Interviewer: The target is a ribosomal protein eL8/eL30/eS12/Gadd45 domain-containing protein: MTEDLRNALEEKKVILGSKRTLKYLKLGNVKKVIISSNAPESVKKDVEHYTKLTGIELETFDGTSKQLGIFCGKPFSISALAVVSK

The starting design is a nanobody, numbered sequentially along its chain: QVQLQESGGGLVQAGGSLRLSCAASGGRFPLAVMGWFRQAPGKEREFVAASSRSDGSTYYADSVRGRFTISRDNAKNTVYLEMNSLKPEDTAVYYCAASYVFSSRFSLPSSYDFWGQGTQVTVSS

How does it sit?

Designer: All structures and binding effects here are computed, not measured. CDR3 lies along a target strand: F102 pairs backbones with target T60, and V101 packs against target M1 and E59 through F61. Binder F29 and Y100 meet target F71, while R53 in CDR2 forms a salt bridge with target D62.

Interviewer: The first design combines F29Y, R53V and D113N. What do the original residues touch?

Designer: F29 rests on target F61, I70 and F71, R53 pairs with D62, and D113 hydrogen-bonds to M1's backbone. The design is a much poorer predicted binder, with no reliable placement. Any of these edits could be responsible.

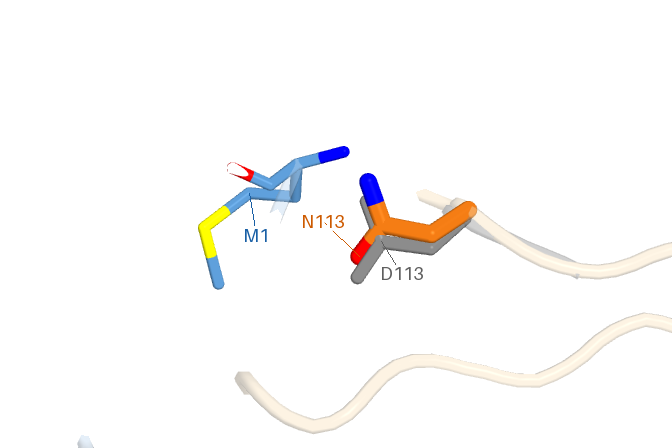
D113N near target M1, overlaid on the earlier pose, with the old side chain gray, the new orange and the target blue. These views use one predicted model apiece and draw its polar contacts as dashes; the text follows the consensus of the predictions, so the two can differ.

Interviewer: What about P30S, S52R and S107G?

Designer: P30 grazes target D62, and the others have no steady contact. This is a better predicted binder and becomes the working design. S30 packs against D62, R52 brushes T60, and binder S104 gains contact with target L58. Loop flexibility may help, but no edit can be singled out.

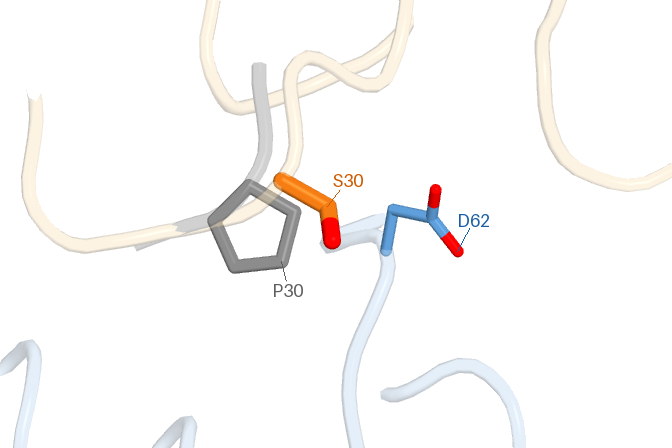
P30S beside target D62.

Interviewer: And R53G alone?

Designer: R53 bridges to target D62. Without it we get a much poorer predicted binder that finds no convincing pose, suggesting that this charge pair anchors CDR2.

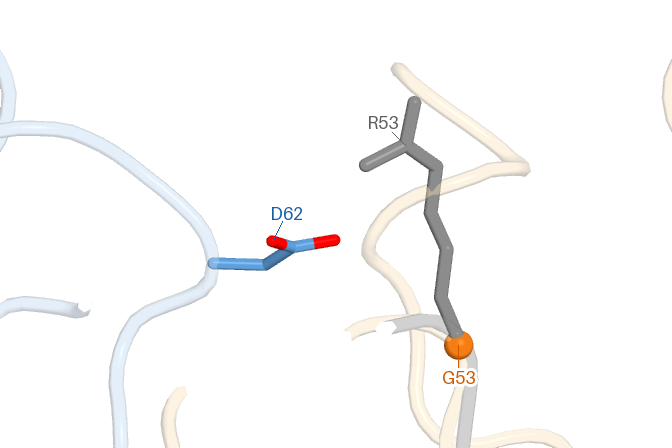
R53G near target D62, overlaid on the earlier pose.

Interviewer: How about F29L, S104T and D113N?

Designer: F29 touches target F61 and F71, S104 hydrogen-bonds to L58's backbone, and D113 to M1's. Together they yield a far poorer predicted binder. Its placement is uncertain, as is the cause.

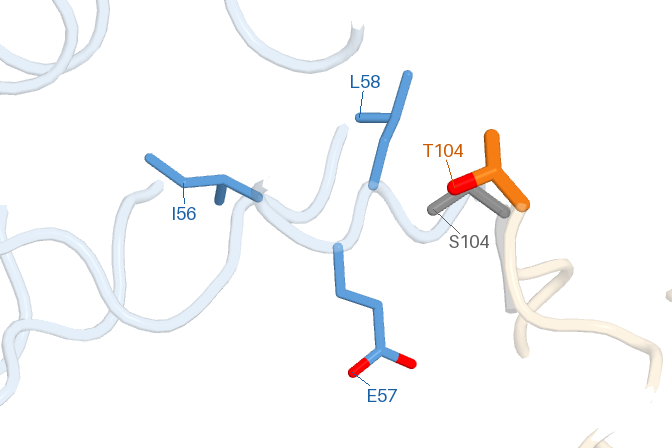
S104T near target I56, E57 and L58, overlaid on the earlier pose.

Interviewer: Suppose we take S30N, L31Y and F102L.

Designer: S30 lies against target D62, L31 skims it, and F102 pairs with T60's backbone. The result is a much poorer predicted binder without a dependable pose, and the edits' effects cannot be separated.

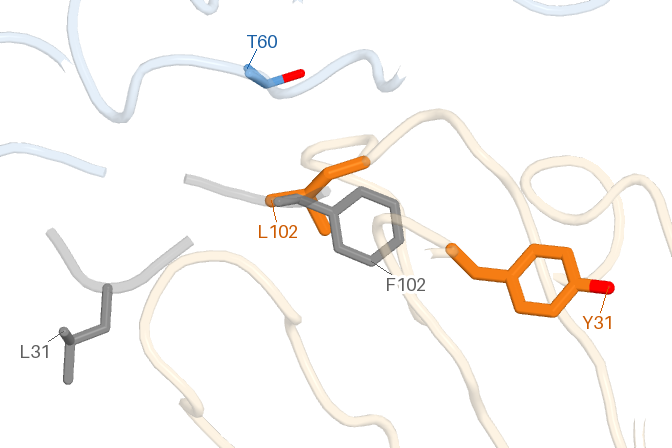
F102L and L31Y with target T60.

Interviewer: What does V101A do?

Designer: V101 nestles among target M1, E59, T60 and F61. Alanine makes a far poorer predicted binder, with no settled pose. Removing valine's methyl groups probably leaves a gap at the heart of the interface.

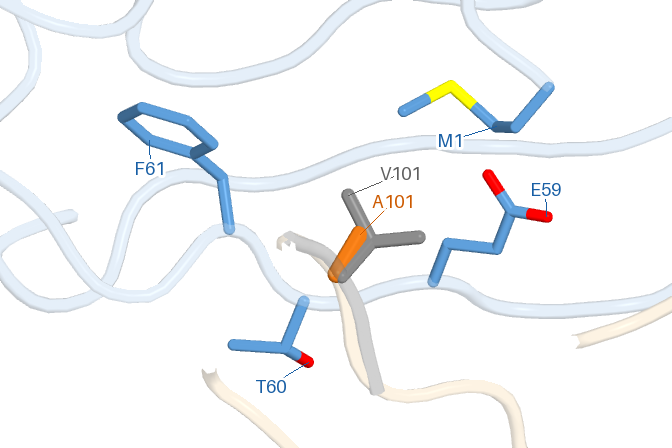
V101A among target M1, E59, T60 and F61, overlaid on the earlier pose.

Interviewer: And R52K?

Designer: R52 only brushes target T60. Lysine gives a better predicted binder, so it joins the working design. K52 has no steady contact, and binder S103 stops packing against E57 while keeping its hydrogen bond. The contacts don't explain the gain.

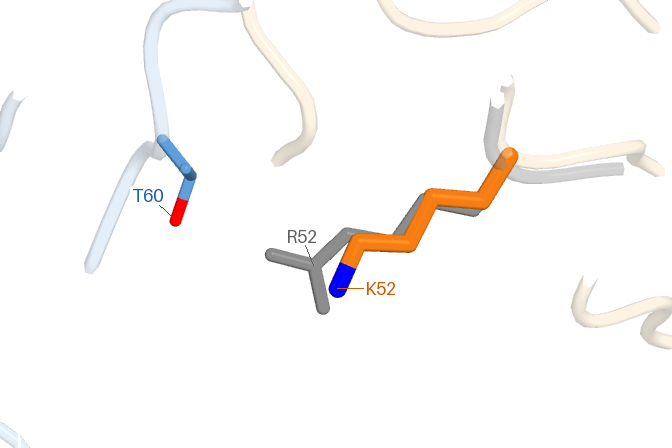
R52K near target T60.

Interviewer: What happens with F29G, S30T and S103W?

Designer: F29 covers target F61 and F71, S30 meets D62, and S103 hydrogen-bonds to E57. This is a much poorer predicted binder, with no trustworthy placement. Losing the ring or crowding E57 could each contribute.

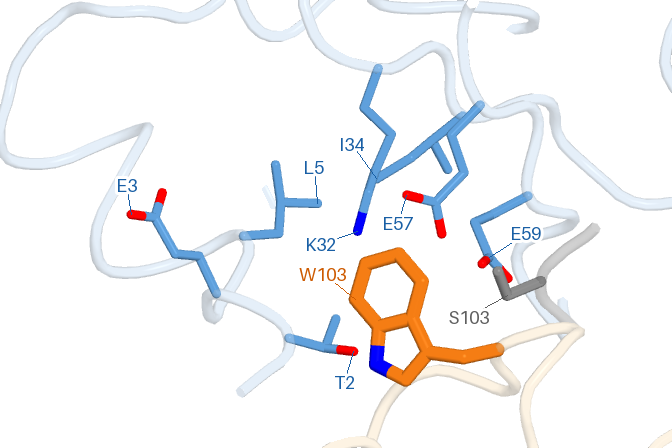
S103W with target residues including I34, E57 and E59.

Interviewer: How does S104K fare?

Designer: S104 hydrogen-bonds to target L58's backbone, including through its own backbone. The design is a far poorer predicted binder. Lysine loses those bonds and scarcely reaches L58, so a small polar residue seems to suit this strand edge.

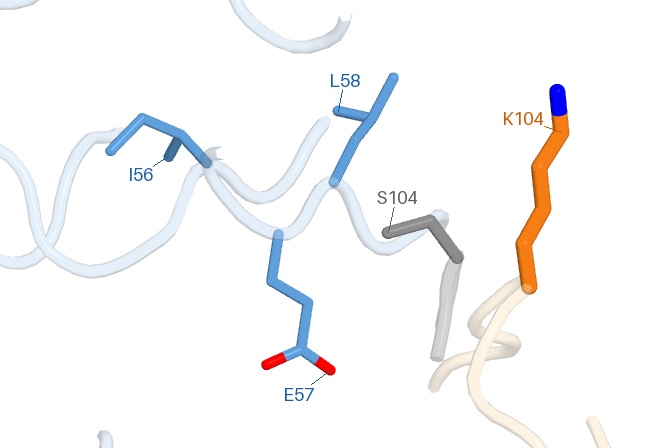
S104K beside target I56, E57 and L58.

Interviewer: And L31Q?

Designer: L31 makes only glancing contact with target D62. Glutamine gives a much poorer predicted binder that cannot be placed reliably. So light a contact doesn't explain that; leucine may support the loop's shape.

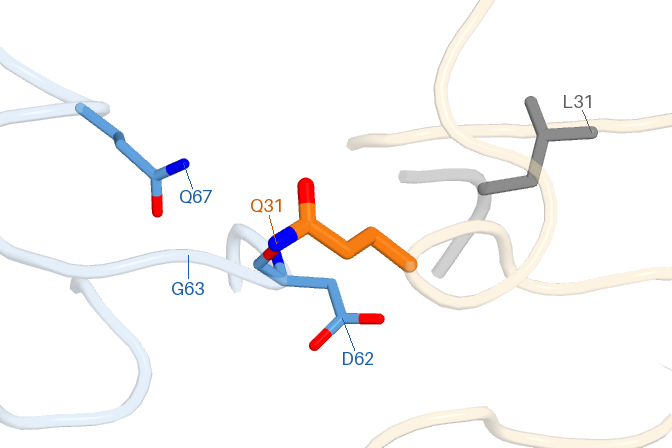
L31Q near target D62, G63 and Q67, overlaid on the earlier pose.

Interviewer: What about S30R?

Designer: S30 packs against target D62. With arginine it is a better predicted binder, and the edit is carried forward. R30 keeps that packing, adding a salt bridge to D62 and a hydrogen bond to its backbone. A long, positive side chain likely complements this acidic spot.

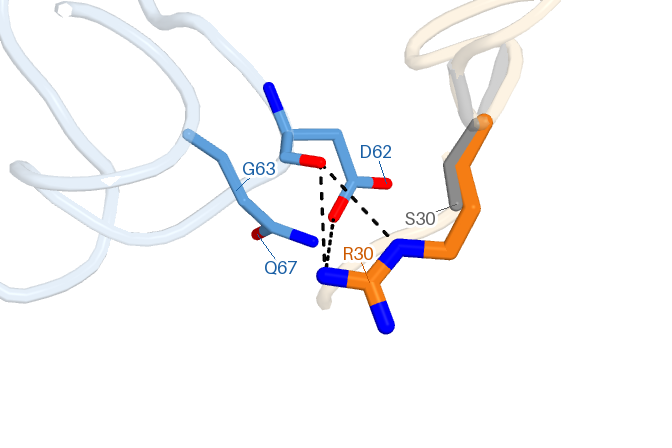
S30R beside target D62, G63 and Q67.

Interviewer: What comes of F102Y?

Designer: F102 pairs backbones with target T60. Tyrosine makes a poorer predicted binder. That pairing survives, binder A32 and Y100 gain contacts with D62, and R105 bridges to E57, but S104 loses its hydrogen bonds to L58. The added hydroxyl may shift the loop, costing more than it gains.

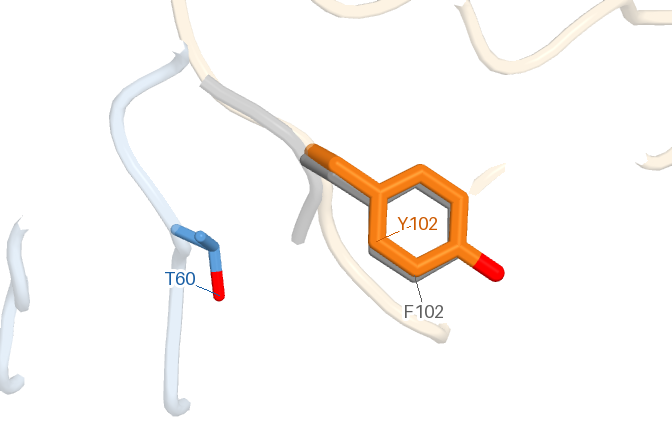
F102Y beside target T60.

Interviewer: And R53S, S54T and D113N together?

Designer: R53 bridges to target D62, S54 grazes it, and D113 now rests on T2. We get a much poorer predicted binder. S53 hydrogen-bonds to D62, T54 packs against it, and N113 stays on T2. The lost charge pair is a plausible cause, consistent with R53G, though not isolated here.

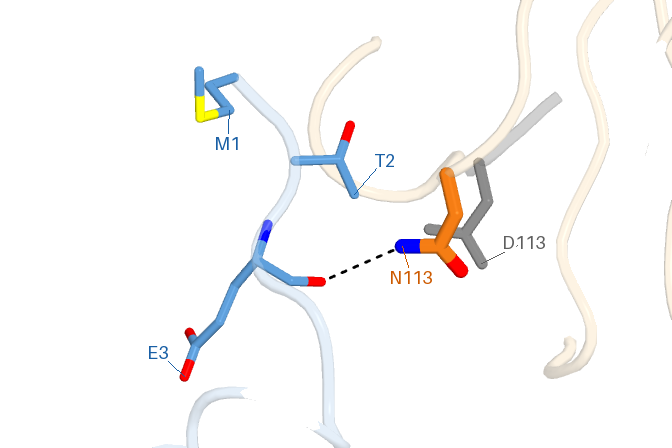
D113N beside target M1, T2 and E3.

Interviewer: How about F29I, F102S and S103A?

Designer: F29 sits on target F61, I70 and F71, F102 pairs with T60, and S103 bonds to E57. The combination is a far poorer predicted binder with no clear pose. It removes aromatic rings and a hydroxyl together, so the cause stays open.

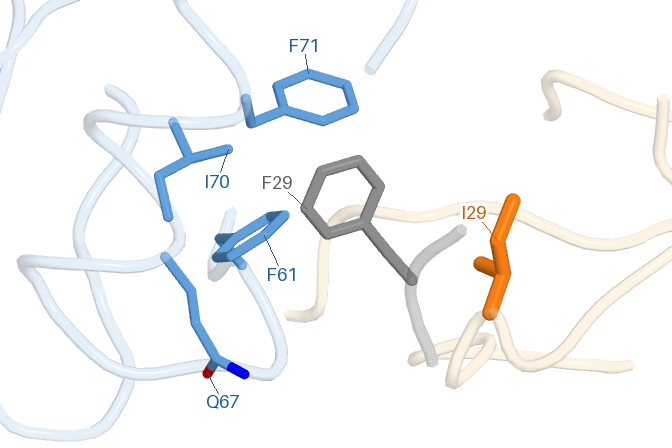
F29I near target F61, Q67, I70 and F71, overlaid on the earlier pose.

Interviewer: Take F29L, R30T and R53I.

Designer: F29 occupies that same hydrophobic patch, and both arginines pair with target D62. This is a much poorer predicted binder, lacking a credible placement. Leaving D62 without either positive partner probably contributes.

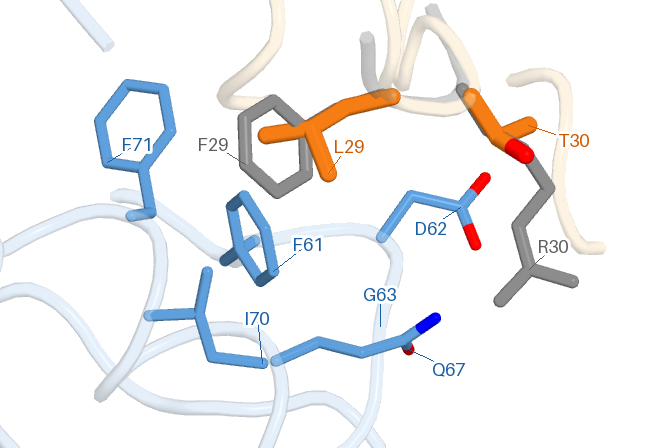
F29L and R30T near target F61, D62, I70 and F71, overlaid on the earlier pose.

Interviewer: What does R105N do?

Designer: R105 hydrogen-bonds to target G55's backbone and lies against E57. The design is about as good a predicted binder, and the working design keeps arginine. N105 retains only the E57 packing, so the G55 bond appears dispensable.

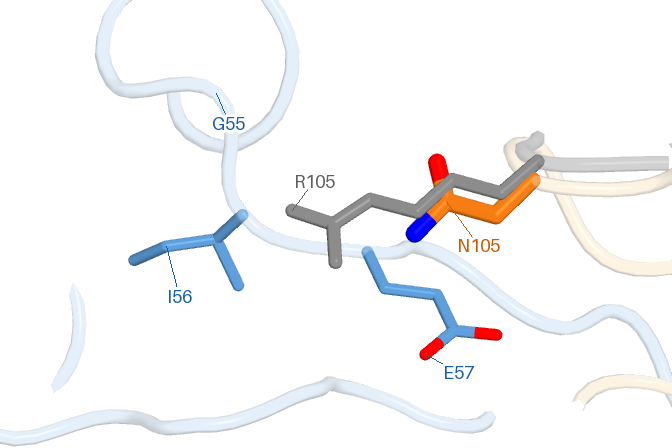
R105N beside target G55, I56 and E57.

Interviewer: And L31F?

Designer: L31 just skims target D62. Phenylalanine gives a far poorer predicted binder with no reliable pose. Since glutamine also fares badly, leucine's particular shape may matter along with its hydrophobicity.

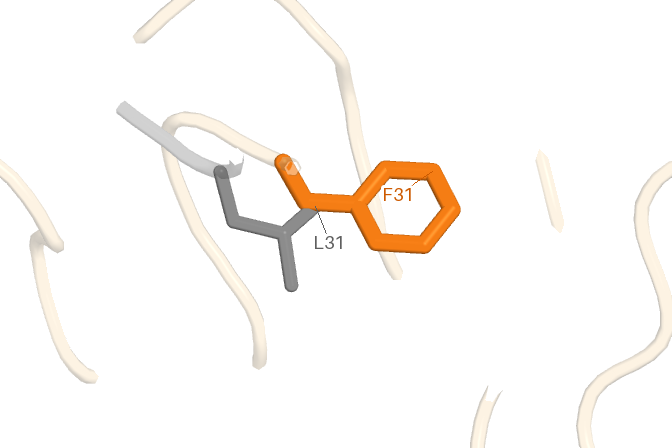
L31F, with no target residue close enough to be drawn.

Interviewer: What about S54H, V101Y and S104W?

Designer: S54 grazes target D62, V101 packs on M1 and E59 through F61, and S104 bonds to L58. It is a much poorer predicted binder. H54 still grazes D62, Y101 trades M1 and T60 for I34 and F71, and W104 has no steady contact. The added bulk may unseat CDR3.

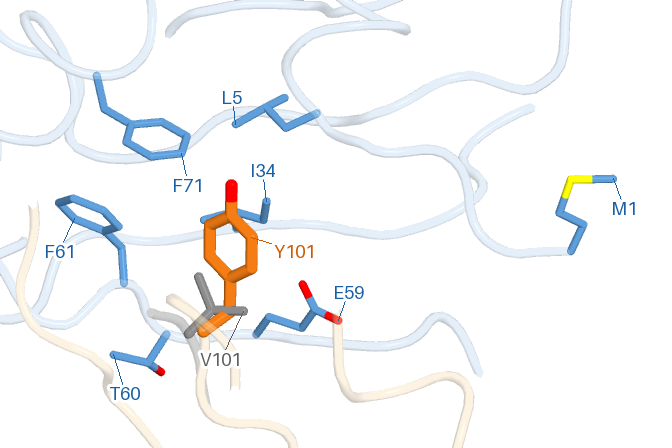
V101Y among target residues including I34, E59, F61 and F71.

Interviewer: And A32R?

Designer: A32 lightly touches target T60 and D62. Arginine produces a far poorer predicted binder whose placement is unresolved. Despite the nearby acid, there is probably too little room.

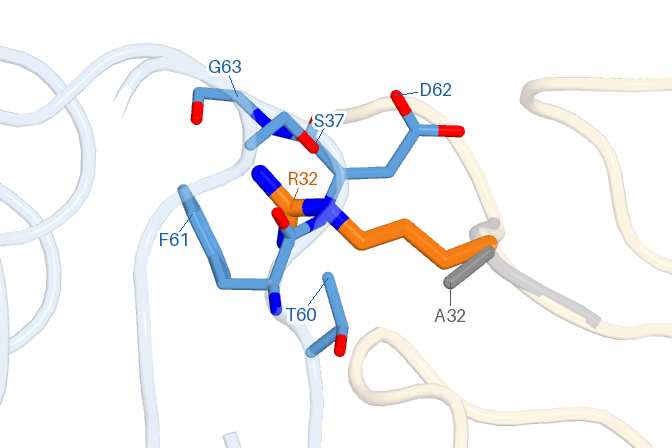
A32R near target T60, F61 and D62, overlaid on the earlier pose.

Interviewer: Which design comes out best overall?

Designer: The one carrying P30R, S52K and S107G, a far better predicted binder than the start, with a confidently modelled interface: QVQLQESGGGLVQAGGSLRLSCAASGGRFRLAVMGWFRQAPGKEREFVAASKRSDGSTYYADSVRGRFTISRDNAKNTVYLEMNSLKPEDTAVYYCAASYVFSSRFGLPSSYDFWGQGTQVTVSS

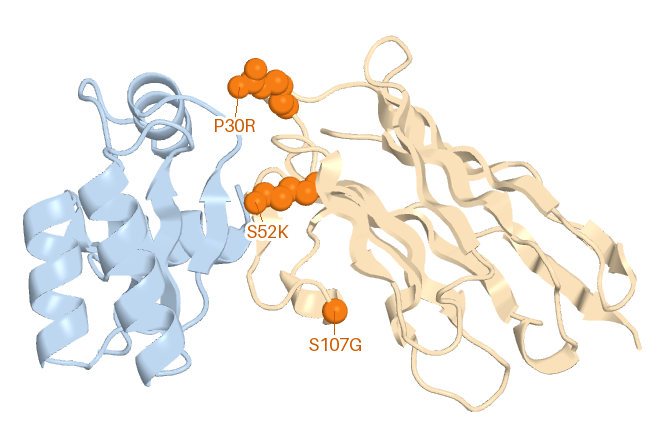
The final complex, target pale blue and binder pale orange, with side chains that differ from the start as orange spheres.

Interviewer: So what does this target want from a binder?

Designer: The predictions favor arginines at binder positions 30 and 53, both facing target D62. They favor a CDR3 fitted to the target strand, with valine at 101, phenylalanine at 102 pairing with T60, and serine at 104 bonding to L58. The best model also has F29 and Y100 on the hydrophobic patch around target F71, and S103 bonding to E57, though no single edit tests these.

Lysine is preferred to arginine at binder position 52, and 105 tolerates asparagine. The predictions argue against shrinking V101, removing R53's charge, putting long side chains at 32 or 104, or replacing L31, however little it touches the target.